# Fitting a minibinder to flagellar FliJ

How can a small protein grip a helical surface where aromatic and aliphatic side chains lie among arginines and glutamines? That is the problem this site on FliJ, a flagellar protein from Gammaproteobacteria, poses for a two-helix minibinder of 63 residues.

Target sequence: MTPATPRLQRIADLQQRARDRAAASLVTARKGVQVAQGQLSELQRYAEEYDARPLAQSVWQIQARRAFAERLSAARQQQQQRIARAERQALQAQLDFQRAHTQAQSLSRAAERQRQQLQHDRDRRQQASDDDRSLGTVVAWAAGG

Starting binder: MTPSEELDELLKEFEEFFQKFLKKLSGSSDPEDVKQMKKVFKAAIKDFKKMAKEVRKEEKKEK

Structure prediction before any mutation:
């Protein structure tokens, strides 16, 4: 029986696991962007609902509505900055995944070429052994004969 | 309802929204981002309270 998994195949397997971890990190980062965008939409909807509210038309009510809208705008601006940071994190995770994916593919191809060469070498040894056995069979047939 | 009473009602509604929004934010966000959003909302609450106080002063002057 041949020895356990060759060293190159073991390294390729380790890199495949690294690629899978990077893929999971990318999914998480992209979900973070989606969640942050949904929270901005919630702030925007609240601001729109507040602006549509029919209030009595005193000067004090008009001033209060404007001041509140300004404070909601500040909160929306803060959330927009959070979204921008989340988008940069997702971009970095995508770049990390692309590097890990390329490295895993390269090692997998190298490991596959090694396996094919080992199989080719085994097939040549088996063919030589089969040729020797056929010669012995012919001799036995002629003697039996 | 007086202008100051309407401002108090608006403040109550804002505080309720703030609590709900912050709860969702804290479950999904970097603690520093949550801290910064708390500062923005607390400043808004402080400004609202100051405005309601000024409106109440003006209501008393008109009597």
């Amino acid at each position: 029986m041949t020895p356990a998994t060759p060293r190159l195949q073991r390294i390729a397997d380790l890199q495949q696991r690294a690629r899978d971890r990077a893929a999971a990190s990318l999914v998480t980062a992209r979900k973070g962007v989606q969640v942050a965008q949904g929270q901005l939409s919630e702030l925007q909807r609240y601001a729109e609902e507040y602006d549509a509210r029919p209030l009595a038309q005193s000067v004090w009510q008009i001033q209060a509505r404007r001041a509140f809208a300004e404070r909601l705008s500040a909160a929306r601006q803060q959330q927009q900055q959070r979204i921008a940071r989340a988008e940069r994190q997702a971009l970095q995770a995508q770049l990390d995944f692309q590097r890990a994916h390329t490295q895993a593919q390269s090692l997998s191809r190298a490991a596959e070429r090694q396996r094919q060469q080992l199989q080719h070498d085994r097939d040549r040894r088996q063919q030589a052994s089969d040729d020797d056995r056929s010669l012995g069979t012919v001799v036995a047939w002629a003697a039996g004969g | 309802m007086t202008p100051s009473e309407e401002l108090d009602e608006l403040l109550k509604e804002f505080e309720e929204f703030f609590q709900k929004f912050l709860k969702k934010l804290s479950g999904s966000s970097d603690p520093e981002d949550v801290k910064q959003m708390k500062k923005v909302f607390k400043a808004a609450i402080k400004d609202f309270k100051k405005m309601a106080k000024e409106v109440r002063k003006e209501e008393k002057k008109e009597k």

All structures and binding effects here are computed, so they are plausible estimates rather than measurements. Each step edits the incumbent, the best binder so far, and only improvements are carried forward.

## Step 1

Problem: What does p.Phe21Ser do in helix 1?

Solution: Predicted binding is reduced. Binder Phe21 rests against target Gln39 and Leu43, whereas the serine variant cannot be placed reliably. Serine probably offers too little nonpolar surface.

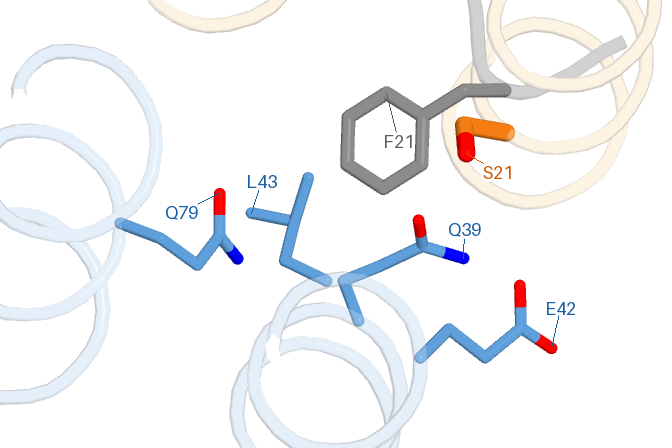
Edit p.Phe21Ser, old side chain gray and new orange, with target Gln39, Glu42, Leu43 and Gln79 in blue. Dashes in these pictures mark polar contacts in a single prediction; the description keeps to bonds found in a majority of the models.

## Step 2

Problem: How do p.Glu6Gln in helix 1 and p.Glu54Lys in helix 2 fare together?

Solution: The variant is predicted to bind better and becomes the incumbent. Binder Gln6 retains the hydrogen bond to target Gln61, while Lys54 reaches target Trp60 from a previously idle position. Lysine suits aromatic neighbours, but neither edit is tested alone.

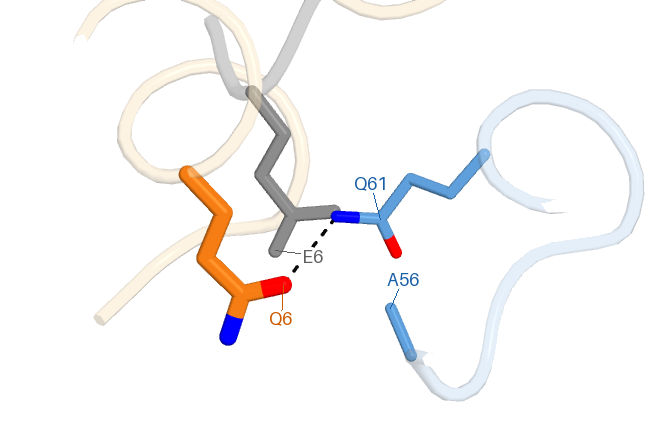
Edit p.Glu6Gln with target Ala56 and Gln61.

## Step 3

Problem: What follows from p.Leu11Met in helix 1?

Solution: Predicted binding is essentially unchanged, so leucine stays. Neither side chain consistently touches FliJ.

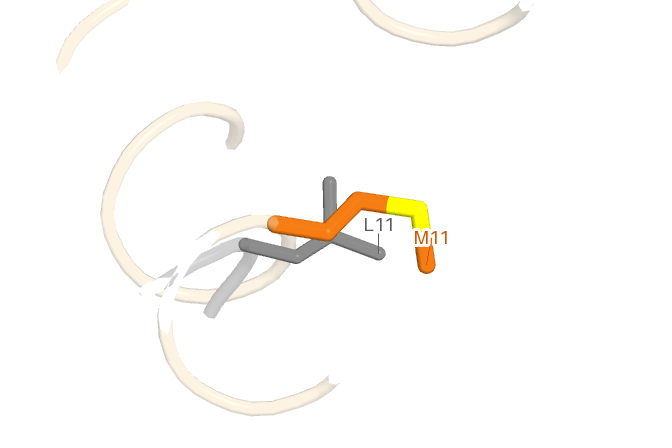
Edit p.Leu11Met, with no target residue near enough to draw.

## Step 4

Problem: What happens with p.Leu25Ser in helix 1 plus p.Glu58Trp in helix 2?

Solution: This is expected to be a weaker binder. In the incumbent, Leu25 leans on target Arg82 and Glu58 grazes target Trp60. The variant's placement is uncertain, and either edit could be responsible.

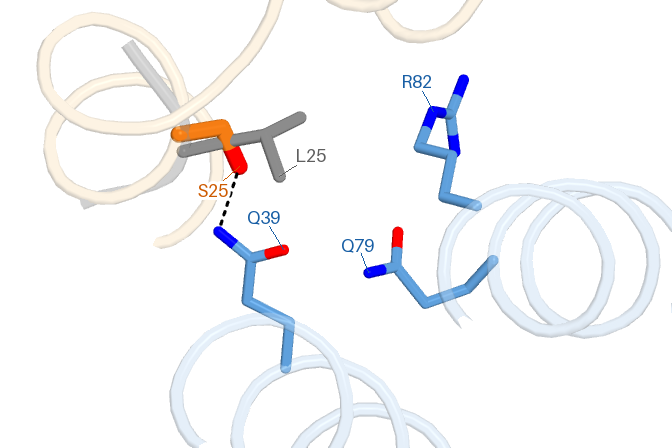
Edit p.Leu25Ser with target Gln39, Gln79 and Arg82.

## Step 5

Problem: How does p.Leu10Asp in helix 1 affect the complex?

Solution: It is predicted to stabilize the complex and is kept. Leucine merely lies against target Arg53; aspartate also forms a salt bridge with it and touches target Tyr50. The charge pairing plausibly outweighs losses elsewhere, including binder Ser28's backbone hydrogen bond to target Arg82.

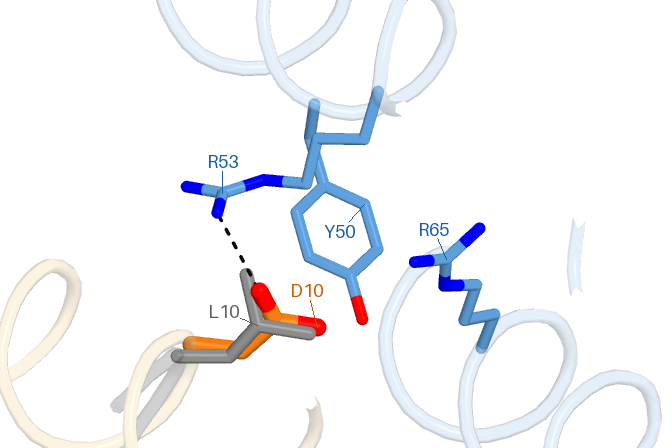
Edit p.Leu10Asp with target Tyr50, Arg53 and Arg65.

## Step 6

Problem: What does p.Val40Ile do in helix 2?

Solution: Predicted binding holds level, and valine remains. Valine touches target Ala75; the larger isoleucine adds target Ala74 and Gln78, without evident benefit.

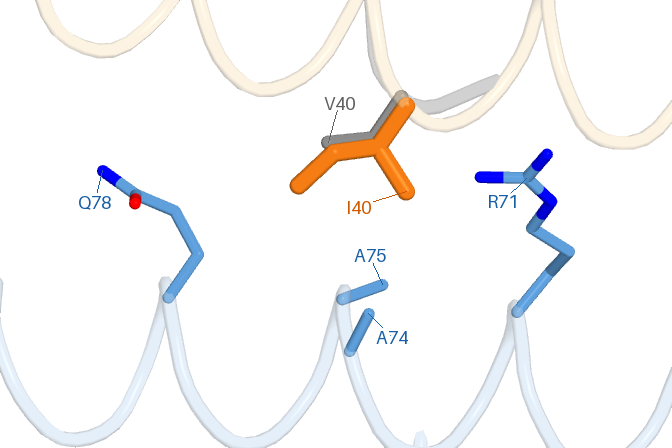
Edit p.Val40Ile with target Ala74, Ala75 and Gln78.

## Step 7

Problem: How does p.Glu58Gln fare in helix 2?

Solution: The variant is predicted to bind about equally well and is set aside. Glutamate rests on target Trp60 while glutamine only brushes it, suggesting this contact matters little.

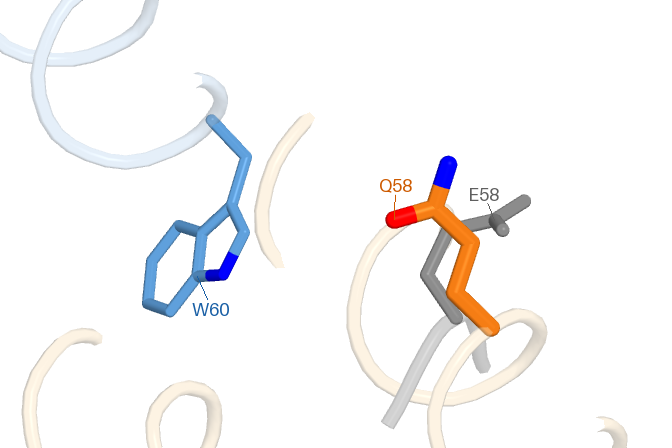
Edit p.Glu58Gln with target Trp60.

## Step 8

Problem: What follows from p.Phe14Arg in helix 1?

Solution: Predicted binding is greatly reduced. Phenylalanine contacts target Tyr46 and Phe68. Arginine meets target Tyr50 and Phe68, which lose their respective contacts with binder Asp10 and Phe48. A long, charged side chain may be costly to bury among these rings.

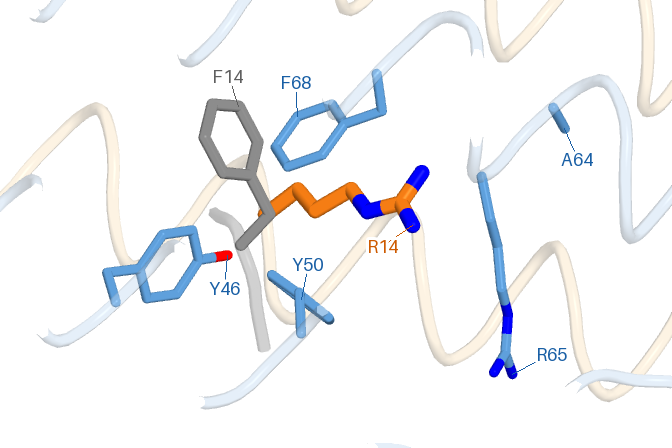
Edit p.Phe14Arg with target Tyr46, Tyr50, Arg65 and Phe68.

## Step 9

Problem: What happens with p.Phe48Tyr in helix 2?

Solution: Predicted binding hardly moves, so phenylalanine stays. Both rings lie against target Phe68, and the added hydroxyl seems tolerated.

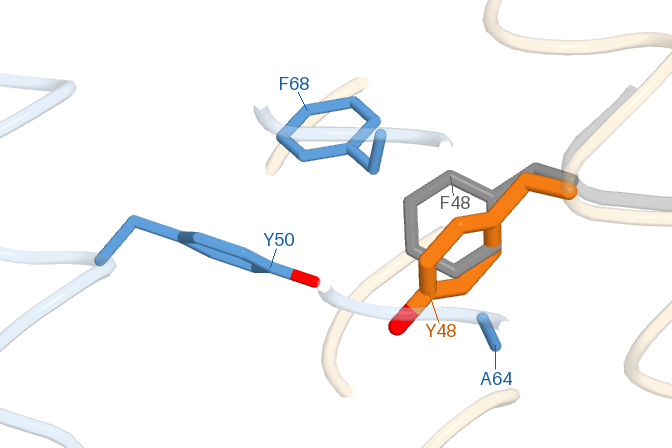
Edit p.Phe48Tyr with target Tyr50, Ala64 and Phe68.

## Step 10

Problem: How does p.Pro3Trp, at the start of helix 1, affect the complex?

Solution: It is predicted to destabilize the complex severely. Both residues touch target Gln57 and Gln61, although binder Leu7 loses its hold on the latter. The contacts do not explain so large a drop.

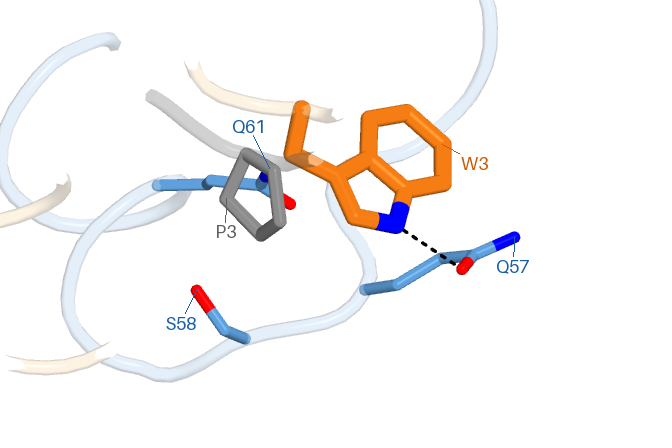
Edit p.Pro3Trp with target Gln57, Ser58 and Gln61.

## Step 11

Problem: What does p.Phe14Ala do in helix 1?

Solution: It yields a better predicted binder, the new incumbent. Alanine gives up target Tyr46 but still touches target Phe68, which binder Phe18 now reaches too. Removing one ring may let another settle against FliJ.

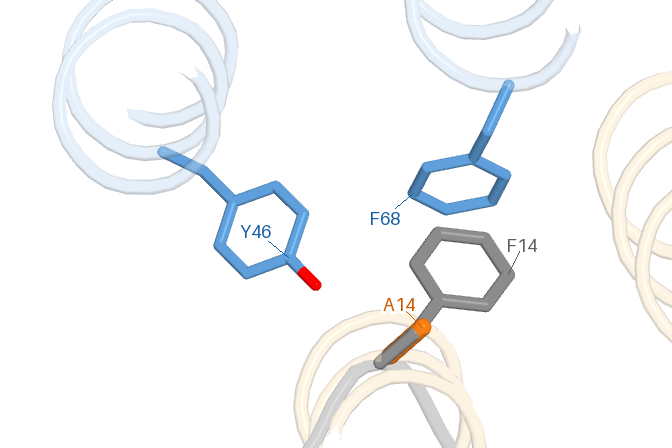
Edit p.Phe14Ala with target Tyr46 and Phe68.

## Step 12

Problem: How does p.Val40Ile fare on this incumbent?

Solution: Predicted binding is again about unchanged, and valine stays. Isoleucine once more extends the contact from target Ala75 to Ala74 and Gln78, so touching more residues need not help.

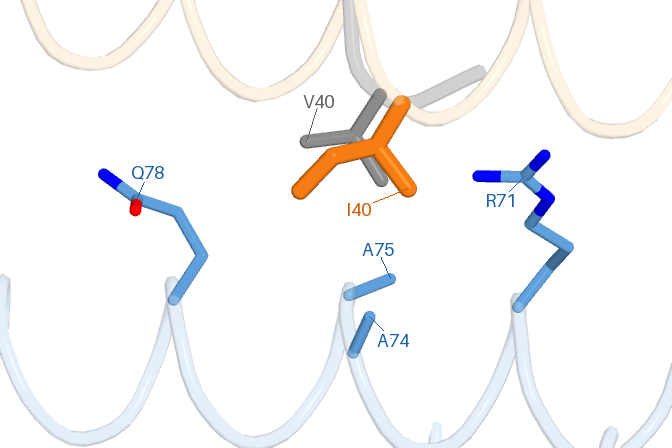
Edit p.Val40Ile with target Ala74, Ala75 and Gln78.

## Step 13

Problem: What follows from p.Lys20Arg in helix 1?

Solution: Expected binding is much the same, and lysine remains. The positive charge is conserved, and neither residue steadily engages FliJ.

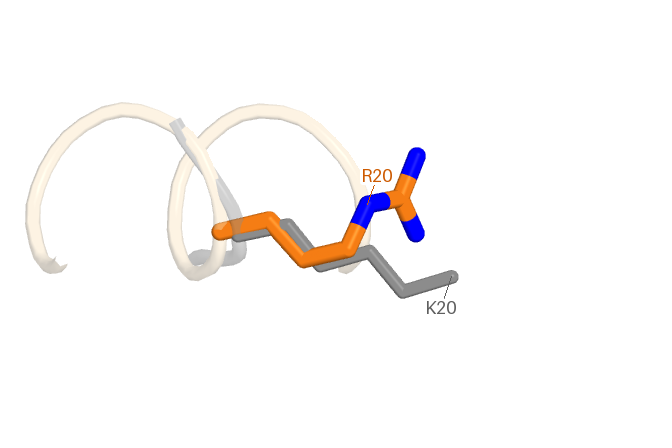
Edit p.Lys20Arg, with no target residue within drawing range.

## Step 14

Problem: What happens with p.Leu7Asn plus p.Ala14Phe, both in helix 1?

Solution: The variant is predicted to bind far worse. Binder Leu7 contacts target Gln61 and Ala64, whereas asparagine only skims the former. Binder Phe14 regains target Tyr46, while binder Asp10 loses its packing against target Arg53. Reversing step 11 probably explains part of the drop, with asparagine perhaps adding the rest.

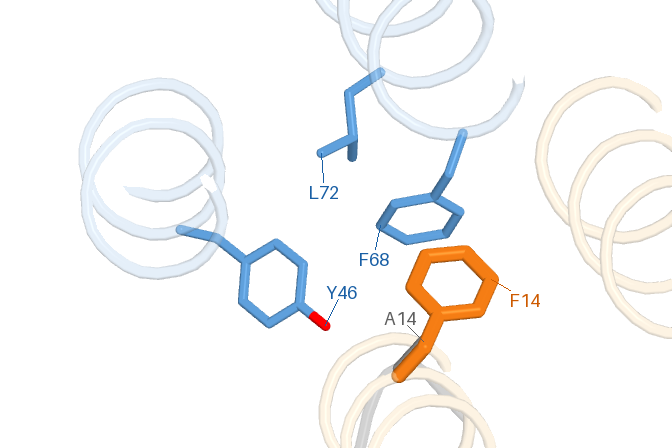
Edit p.Ala14Phe with target Tyr46, Phe68 and Leu72.

## Step 15

Problem: What does p.Phe18Tyr do in helix 1?

Solution: The result is a much poorer predicted binder. Phenylalanine nestles against target Phe68 and Leu72, but tyrosine makes no lasting contact. Its hydroxyl may lack a hydrogen-bond partner on this greasy patch.

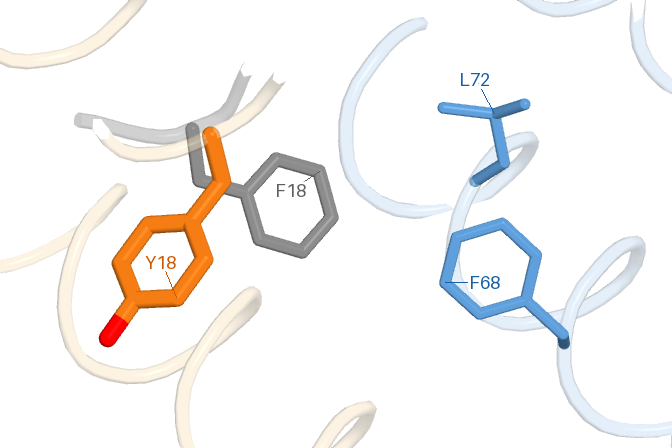
Edit p.Phe18Tyr with target Phe68 and Leu72.

## Step 16

Problem: How does p.Phe17Leu fare in helix 1?

Solution: Predicted binding falls sharply. Binder Phe17 covers target Leu43 and Tyr46, and no dependable arrangement emerges with leucine. Hydrophobicity alone seems insufficient here without the broad, flat ring.

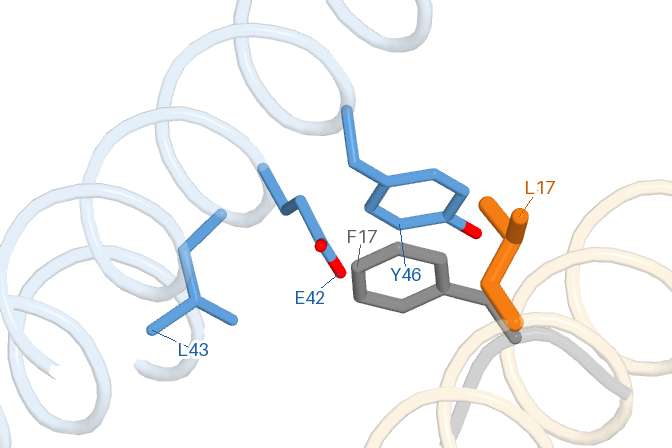
Edit p.Phe17Leu, overlaid on the incumbent's pose, with target Glu42, Leu43 and Tyr46.

## Step 17

Problem: What follows from p.Ser29Ala in the loop, with p.Val40Ile and p.Val55Gln in helix 2?

Solution: Predicted binding is improved, and all three edits are kept. Binder Ala29 trades serine's hydrogen bond to target Arg82 for packing, and Ile40 again adds target Ala74 and Gln78. Binder Gln55 preserves valine's contact with target Trp60 and gains a hydrogen bond to target Ser58. Since isoleucine alone is neutral, the gain likely involves one or both other edits.

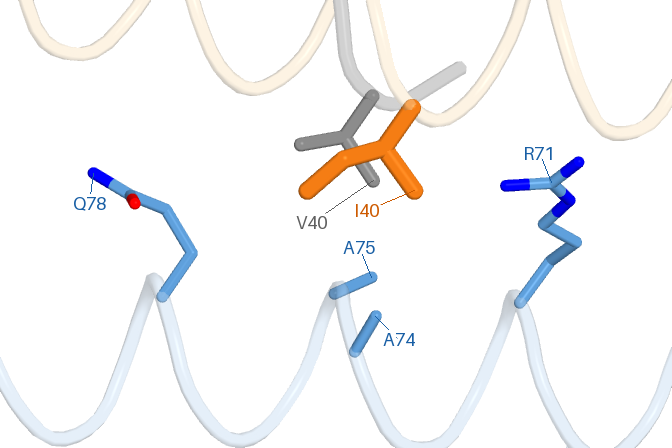
Edit p.Val40Ile with target Arg71, Ala74, Ala75 and Gln78.

## Step 18

Problem: How do p.Gly27Lys and p.Ser28Thr fare at the end of helix 1?

Solution: Predicted binding is about the same, so neither is kept. Binder position 27 has no steady contact either way. Binder Thr28 keeps serine's hydrogen bond to target Arg82, loses the one to Gln39 and touches target Val35, perhaps an even trade.

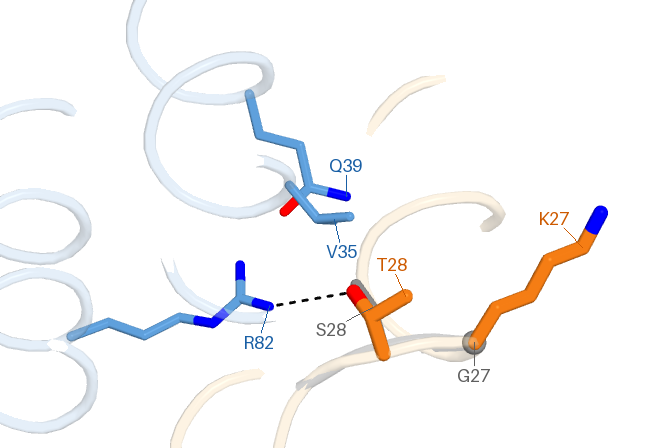
Edits p.Gly27Lys and p.Ser28Thr with target Val35, Gln39 and Arg82.

## What does FliJ want from a binder?

The best design comes from step 17 and is expected to be a far stronger binder than the start. It carries p.Glu6Gln, p.Leu10Asp, p.Phe14Ala, p.Ser29Ala, p.Val40Ile, p.Glu54Lys and p.Val55Gln.

Final binder: MTPSEQLDEDLKEAEEFFQKFLKKLSGSADPEDVKQMKKIFKAAIKDFKKMAKKQRKEEKKEK

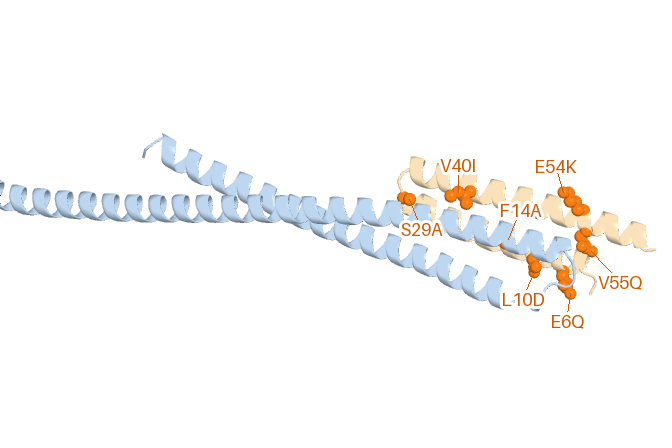
The final complex, target pale blue and binder pale orange, with side chains that differ from the start as orange spheres.

The predictions favor phenylalanines at binder positions 17, 18 and 21, covering target Leu43, Tyr46, Phe68 and Leu72, with a small alanine at binder position 14. Around this core they favor complementary charges, most clearly binder Asp10 against target Arg53. Binder Glu13, Lys24, Asp33 and Asp47 form modelled salt bridges to target Arg53, Glu42, Arg85 and Arg71, respectively, though no step tests them. Near target Trp60, binder Lys54 and Gln55 appear suitable, but each arrives alongside other edits.

In the binder, the predictions disfavor tryptophan at 3, arginine at 14, leucine at 17, tyrosine at 18 and serine at 21. Location matters as much as chemistry: the hydroxyl tolerated at binder position 48 is predicted to be very costly at 18, although both positions face target Phe68.